# Changing a minibinder against Paenibacillus DinB

Our target is the damage-inducible protein DinB from Paenibacillus.

Target sequence: MIITPIFNQLNIAIQSLIHMSEQFTEEELSKCPITNKRSMMEVLIHIAVICRADYVISCEATIDEMSEFYKRNEPITLSEIRRDLSANYQYLYQVYAGYTQEELHEIKTSYWGVSYSRYEWLLEIVAHVYHHRGQLHSMLAQNVRDPLVALFQ

Starting binder: QSVEELAIRLIRRMLRRGESLESIAERIADLAREYGDPDNIYAFSRLYSAAKKLIETDGADSPSAADALDEYLERLQQ

Computed backbone of the complex, before any changes:
Amino acid sequence: MIITPIFNQLNIAIQSLIHMSEQFTEEELSKCPITNKRSMMEVLIHIAVICRADYVISCEATIDEMSEFYKRNEPITLSEIRRDLSANYQYLYQVYAGYTQEELHEIKTSYWGVSYSRYEWLLEIVAHVYHHRGQLHSMLAQNVRDPLVALFQ
Amino acid sequence: QSVEELAIRLIRRMLRRGESLESIAERIADLAREYGDPDNIYAFSRLYSAAKKLIETDGADSPSAADALDEYLERLQQ
Repeated sequence: MIITPIFNQLNIAIQSLIHMSEQFTEEELSKCPITNKRSMMEVLIHIAVICRADYVISCEATIDEMSEFYKRNEPITLSEIRRDLSANYQYLYQVYAGYTQEELHEIKTSYWGVSYSRYEWLLEIVAHVYHHRGQLHSMLAQNVRDPLVALFQ
Repeated sequence: QSVEELAIRLIRRMLRRGESLESIAERIADLAREYGDPDNIYAFSRLYSAAKKLIETDGADSPSAADALDEYLERLQQ
């Protein structure tokens, strides 16, 4: 129950990202607004895996395991991106719904030495998705056009 | 400035010195341990995977594998 408001806010971000992606073509999203920076498509690809990738990090994955994760799970097309945005959210929800209060308070340490409870790792995931949603929304508004999407409810 | 950009420059220097792809993969892993975060690990994981794949297919001391990695890194800088 303590996780329900957190997943409500994460879902708002995920659904708005799906809606944003539906308003632009792959050509528009493939623009690189700043030299040596990710394209809007690359930002979307990154966001699509966050819910699963950061969860795997919070399970104390090594760099070898994370490299294998990205190799196996990186989407290529907009259709795959939208599927993965939704599927990775649902996977994270199912996993967190199964944790007891004690498990939520267990400390998990990333391979680079950052220690959070599972509860705080979930908050990190929400923050990470919202950070990149803000990045993407600004890139689209400046370089293509304003997305027609409610960012909050 | 990003840690990713600095890592790419370091790795390209190592390639030009003729360091093996095993040494390069090890350096990428060390940089990820020292400077990693949930955002940049995506980039480090891609760099690591590229080096490891070339070791597996062509061998750690292959000059053509080193050239292929250097071309890949050059594209990432553009």

Every structure and binding effect here is a model's prediction, and none comes from experiment.

## R33V

We begin with R33V, in the binder's second helix, and it scores about level with the starting design, our first reference. Arg33 rests against the target's Tyr111, whereas the shorter valine only grazes Tyr111 and Trp112. Giving up that packing costs nothing evident, which suggests that arginine contributes little here overall. We keep the reference.

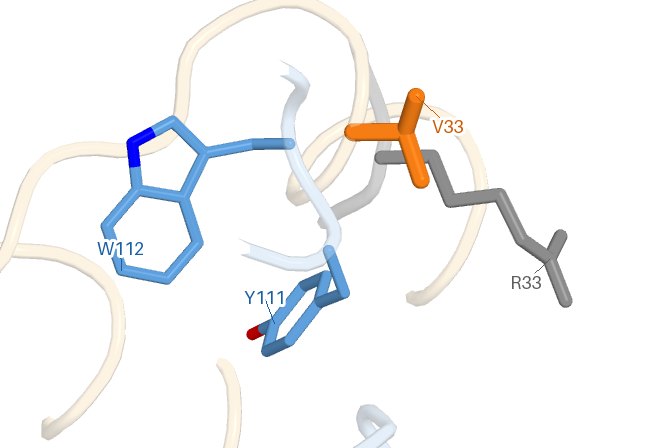
R33V beside the target's Tyr111 and Trp112, with the old side chain in gray, the new one in orange and target residues in blue. Each close-up shows one of several predicted models, with close polar atoms joined by dashes; some don't hold up in repeat predictions, and the text doesn't count them.

## S45Y

S45Y, in the third helix, is predicted to bind far worse. The binder's Ser45 sits against the target's Ser67 and Tyr70, with a backbone hydrogen bond to Ser67. With tyrosine there, the model cannot place the binder reliably. The likely reason is space: a large ring probably does not fit where the two proteins come so close. Serine stays.

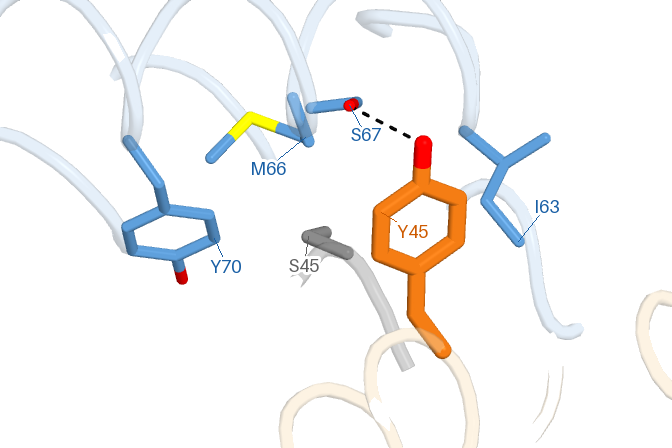
S45Y with the target's Ile63, Met66, Ser67 and Tyr70.

## G36K/P38I

The pair G36K/P38I scores far below the reference and is dropped. The binder's Gly36, in a loop, makes a backbone hydrogen bond to the target's Trp112, and Pro38, early in the third helix, lies against the target's Trp112 and Glu124. The variant has no dependable bound structure. Glycine and proline both have unusual backbone preferences, so the turn may be disturbed, but we cannot tell which change matters.

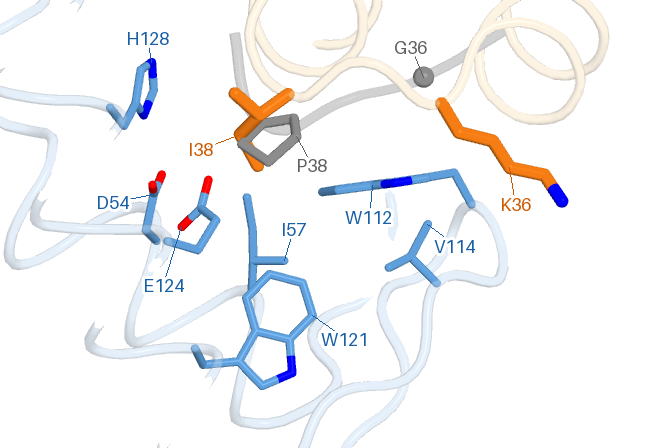
G36K/P38I among target residues including Ile57, Trp112, Glu124 and His128.

## D37H/Y42E/L76F

By the model, D37H/Y42E/L76F is far less likely to bind. The binder's Asp37 and Leu76 only brush the target, at Trp112 and Asn36 respectively. Its Tyr42, however, reaches from the third helix to the target's His46, Tyr70 and Glu74, hydrogen bonding to the last. Glutamate would remove the ring and bring a negative charge near Glu74. That makes Y42E a suspect, though the variant gives no trustworthy complex to inspect. The reference stands.

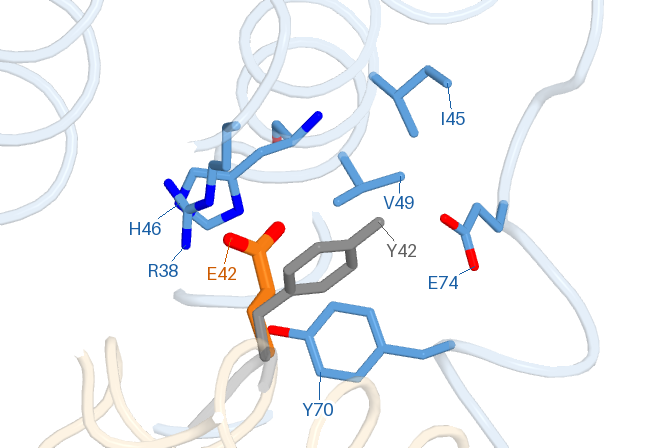
Y42E, with the variant laid onto the earlier design's pose, near target residues including His46, Tyr70 and Glu74.

## R33K

Now take R33K, which is predicted to bind better. Like valine, lysine trades the packing on the target's Tyr111 for light contact with Tyr111 and Trp112. Elsewhere, the binder's Asp39 loses its salt bridge to the target's Arg38 and gains packing and a hydrogen bond with the target's His128. That rearrangement may help, since the local contacts do not explain why lysine outdoes valine. This variant becomes the reference.

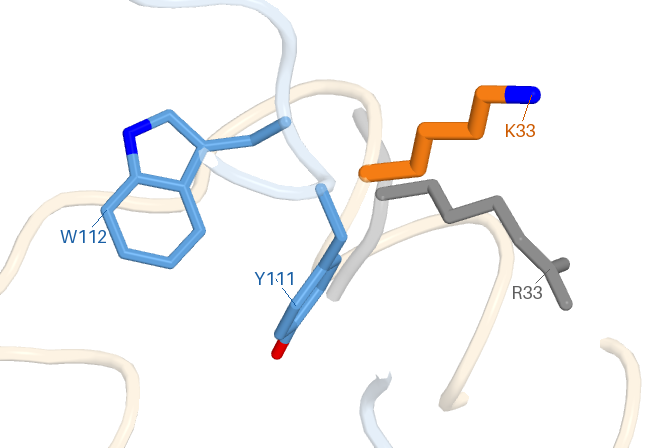
R33K beside the target's Tyr111 and Trp112.

## E26A

E26A leaves predicted binding about where it was. Neither glutamate nor alanine at this position in the second helix keeps a lasting contact with DinB, so the charge appears to matter little to the interface. We retain Glu26.

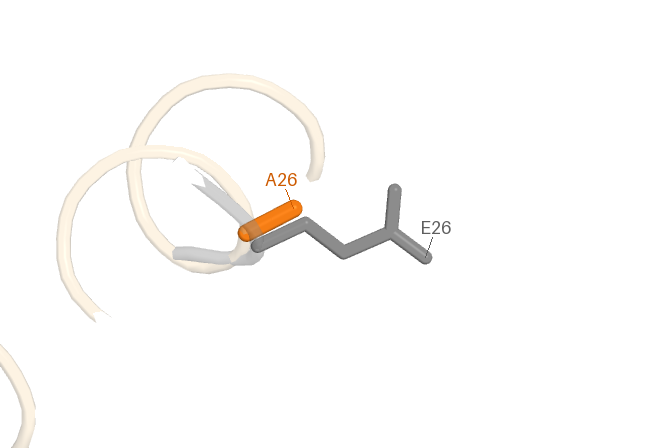
E26A, with no target residue close enough to be drawn.

## Q1M/F44M/Q77E

Q1M/F44M/Q77E scores far below the reference. The changes fall at the binder's N terminus, in its third helix and in its fourth, and none of the replaced residues has a steady target contact in the reference. Yet the model no longer settles on a binding arrangement. The contacts leave this loss unexplained, and we set the variant aside.

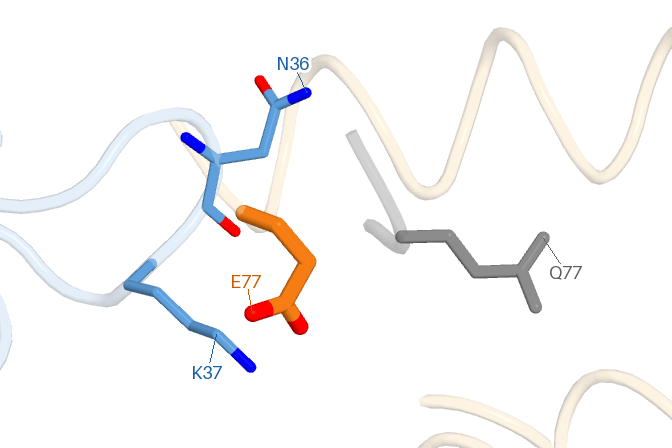
Q77E, with the variant laid onto the earlier design's pose, near the target's Asn36 and Lys37.

## A29M/D37K

For A29M/D37K, the prediction is much worse binding. The binder's Ala29, in the second helix, nestles against the target's Ile63, while its loop residue Asp37 skims the target's Trp112. Methionine may be too bulky, or the charge reversal may unsettle the loop. With both changed and the binder's placement uncertain, the question stays open. We keep neither.

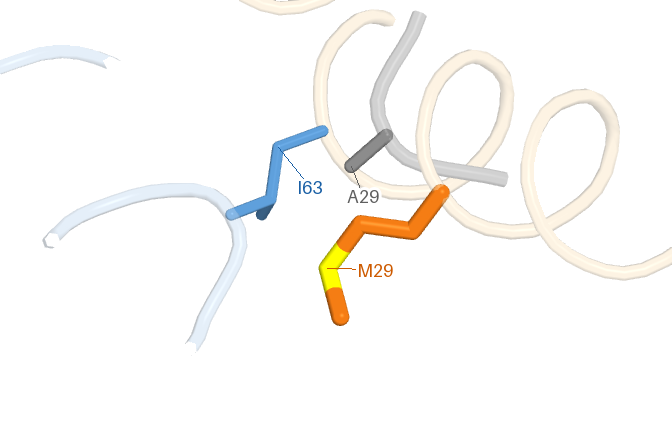
A29M next to the target's Ile63.

## I41F/R46K/S64E

I41F/R46K/S64E is predicted to bind far better. Consider the third helix. In the reference, the binder's Ile41 contacts the target's Tyr111 and Trp112; phenylalanine keeps both and also reaches Ile57, Ile63 and Met66. The broad ring seems to fill this hydrophobic patch more completely. The binder's Lys46 forms a salt bridge with the target's Glu74, where arginine had no steady partner. Binder position 64, in the fourth helix, holds no lasting contact before or after.

Nearby contacts shift too: the binder's Ala29 exchanges packing on the target's Ile63 for a backbone hydrogen bond to Tyr111, and its Gly36 and Asp39 lose their hydrogen bonds to the target's Trp112 and His128. We cannot divide the credit from this variant, and all three changes enter the reference.

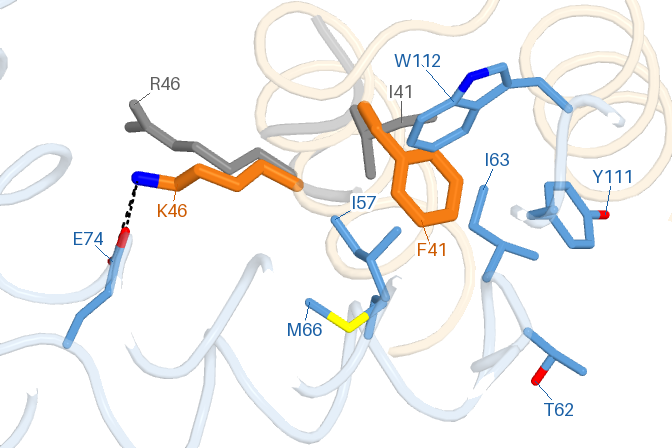
I41F and R46K with target residues including Ile57, Ile63, Met66, Glu74, Tyr111 and Trp112.

## K33F/D39F/L76A

With K33F/D39F/L76A, the model finds binding far less likely. In the current reference, the binder's Asp39 again pairs with the target's Arg38 and hydrogen bonds to His46 and His132. A phenylalanine side chain can do neither, a plausible reason why no convincing complex emerges. But the binder's Lys33, against the target's Tyr111, and Leu76, at the edge of the target's Asn36, are replaced too. We discard the set.

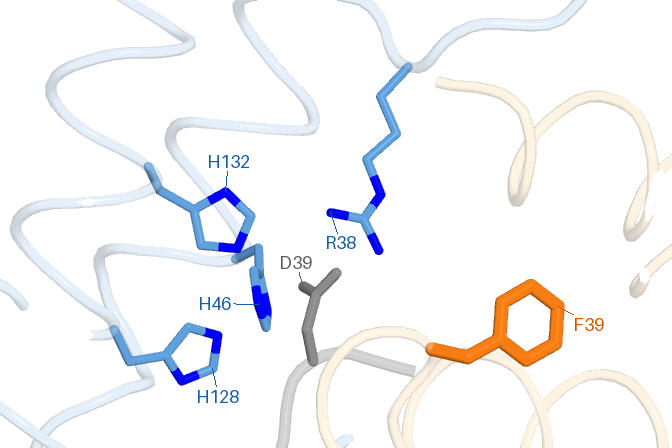
D39F, with the variant laid onto the earlier design's pose, among the target's Arg38, His46, His128 and His132.

## A29V

A29V scores far below the reference. Alanine's backbone hydrogen bond to the target's Tyr111 gives way to a glancing touch. The binder's Ala32 and Lys33 slide from the target's Tyr111 to Trp112, and its Pro38 moves from Trp112 to His128. We can infer that the branched side chain needs more room and nudges the binder out of position. Alanine stays.

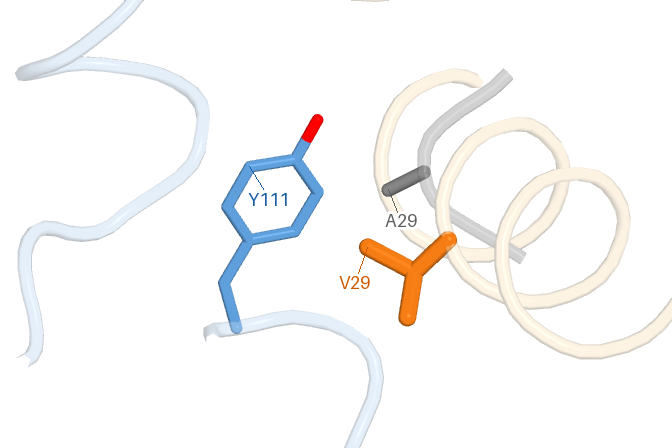
A29V by the target's Tyr111, with the old binder laid onto the new pose.

## D39L/S45V

D39L/S45V, both in the third helix, is predicted to bind much worse, and its placement is unreliable. Leucine cannot reproduce the polar bonds from the binder's Asp39 to the target's Arg38, His46 and His132. Valine adds a branch where the binder's Ser45 fits against the target's Met66, Ser67 and Tyr70. Either could be responsible, and neither is carried forward.

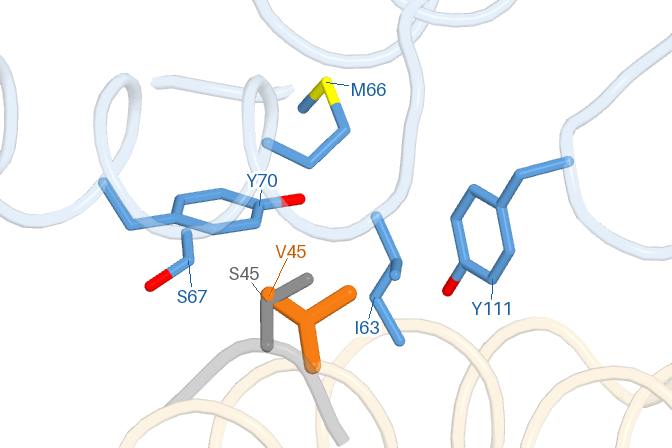
S45V with the target's Ile63, Met66, Ser67, Tyr70 and Tyr111.

## F44M/K53D

F44M/K53D, also in the third helix, scores above the reference. The binder's Met44, like the phenylalanine before it, only grazes the target's Ile63. Its Lys53 had no steady contact, whereas Asp53 forms a salt bridge with the target's Lys71. Meanwhile, the binder's Asp39 regains the target's His128, and its Ala29 loses the hydrogen bond to Tyr111. The new charge pair is an attractive explanation, although it is not tested alone. Both changes join the reference.

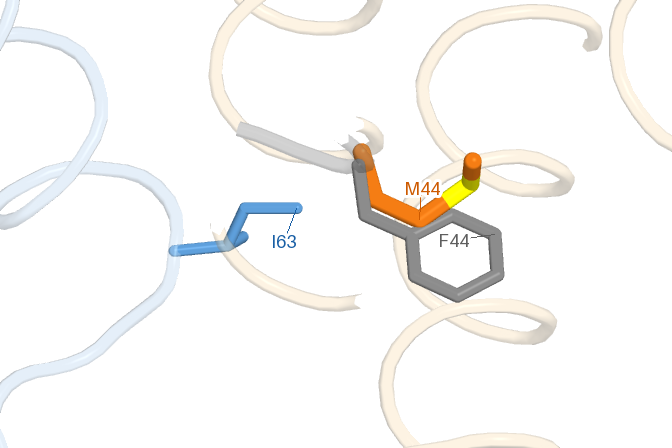
F44M next to the target's Ile63.

## Y42S

Y42S is far less likely to bind, by the model. Serine hydrogen bonds to the target's His46 and still touches Tyr70, but tyrosine's packing on His46 and its hold on Glu74 are gone. The effect spreads: the binder's Phe41 loses the target's Ile57 and Trp112, and new contacts elsewhere apparently do not compensate. The tyrosine probably helps seat the third helix, and we keep it.

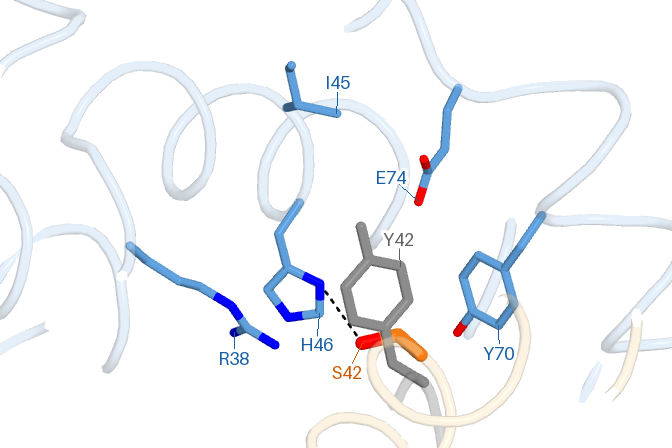
Y42S with the target's Arg38, Ile45, His46, Tyr70 and Glu74.

## G36M/K46Y/Y48H

The model predicts far worse binding for G36M/K46Y/Y48H and offers no reliable complex. Each replaced binder residue has a partner on the target: Gly36 bonds through the backbone to Trp112, Lys46 pairs with Glu74, and Tyr48 lies on Ile63 and Asp64, hydrogen bonding to the latter. Loop shape, charge pairing and packing could all suffer, so we cannot single one out. The reference is unchanged.

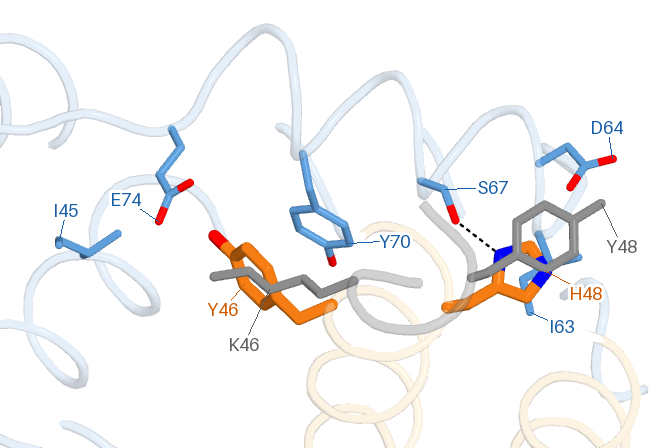
K46Y and Y48H with target residues including Ile63, Asp64, Tyr70 and Glu74.

## I28V

I28V scores about the same as the reference. Both side chains, on the binder's second helix, make only marginal contact with the target's Ile63, so the missing methyl group seems unimportant. Isoleucine remains.

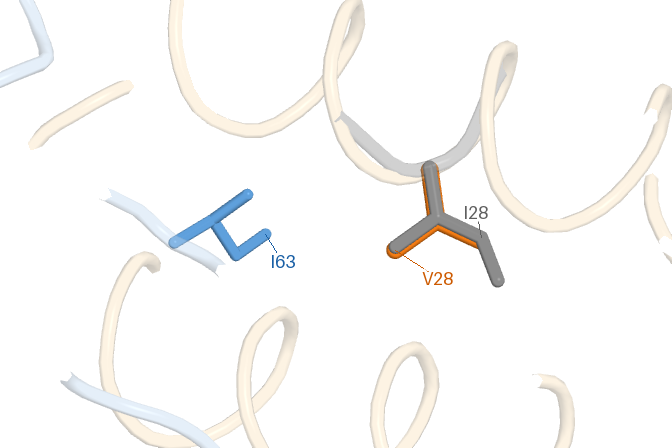
I28V next to the target's Ile63.

## F41I

F41I restores the starting residue and is predicted to bind far worse. Of the target patch formed by Ile57, Ile63, Met66, Tyr111 and Trp112, isoleucine holds only Trp112, and the binder's Ala32 also comes away from Tyr111. Here position 41 changes alone, so we have direct support for phenylalanine's value in this design, probably through its coverage of the patch. Phe41 stays.

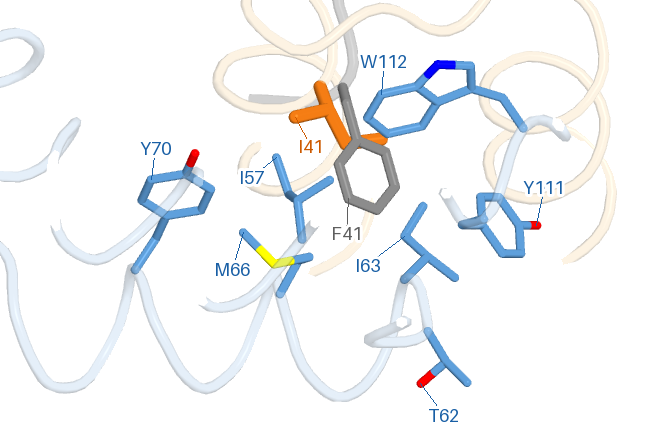
F41I among target residues including Ile57, Ile63, Met66, Tyr111 and Trp112.

## E5R/G36A

E5R/G36A scores below the reference. The binder's Glu5, in the first helix, has a salt bridge with the target's Lys37, while arginine, which shares lysine's charge, finds no steady partner. In the binder's loop, Ala36 leans on the target's Trp112 in place of glycine's backbone hydrogen bond. Either difference could account for the decline, and we adopt neither change.

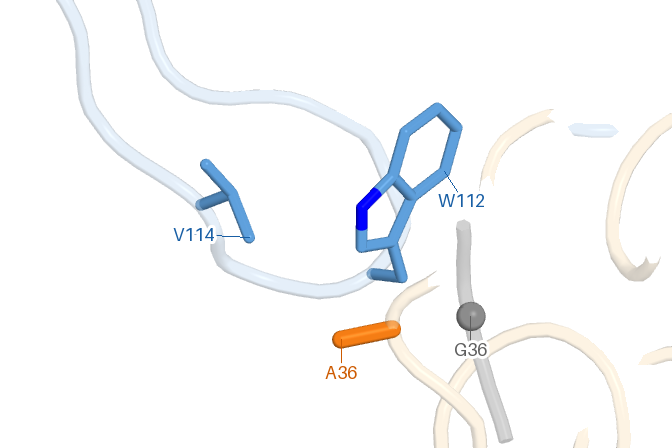
G36A beside the target's Trp112 and Val114.

## R33K/I41F/F44M/R46K/K53D/S64E

Together, these retained changes give our best design, which is predicted to bind far better than the start and has a confidently modelled interface.

Final binder: QSVEELAIRLIRRMLRRGESLESIAERIADLAKEYGDPDNFYAMSKLYSAAKDLIETDGADSPEAADALDEYLERLQQ

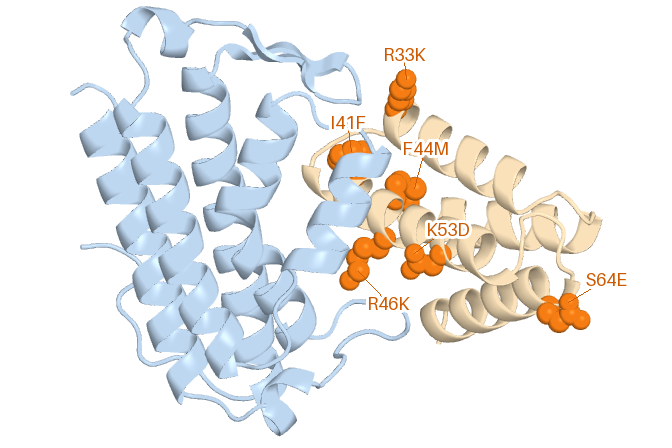
The whole final complex, with the target in pale blue, the binder in pale orange and side chains that differ from the start as orange spheres.

So what does DinB want from a binder? The predictions favor an interface built on the third helix, with the clearest evidence for neighboring aromatic residues. Binder Phe41 covers the target's hydrophobic patch of Ile57, Ile63, Met66, Tyr111 and Trp112, and binder Tyr42 combines packing on the target's His46 and Tyr70 with a hydrogen bond to Glu74. They also favor small side chains where the proteins approach closely, at the binder's Ala29 and Ser45, and lysine over arginine at binder position 33.

Around that core, the favored design matches polar groups: binder Asp39 meets the target's His46, His128 and His132, and binder Glu5, Lys46 and Asp53 pair with the target's Lys37, Glu74 and Lys71, respectively. It also keeps its own Gly36 and Pro38 by the target's Trp112, and Tyr48 by the target's Ile63 and Asp64. These preferences are less certain, because those positions change only in combination.

By the model, the things to avoid are shrinking the central aromatics, adding bulk at binder positions 29 or 45 and, more tentatively, replacing the loop glycine or putting a hydrophobic side chain where the binder's Asp39 meets the target's histidines.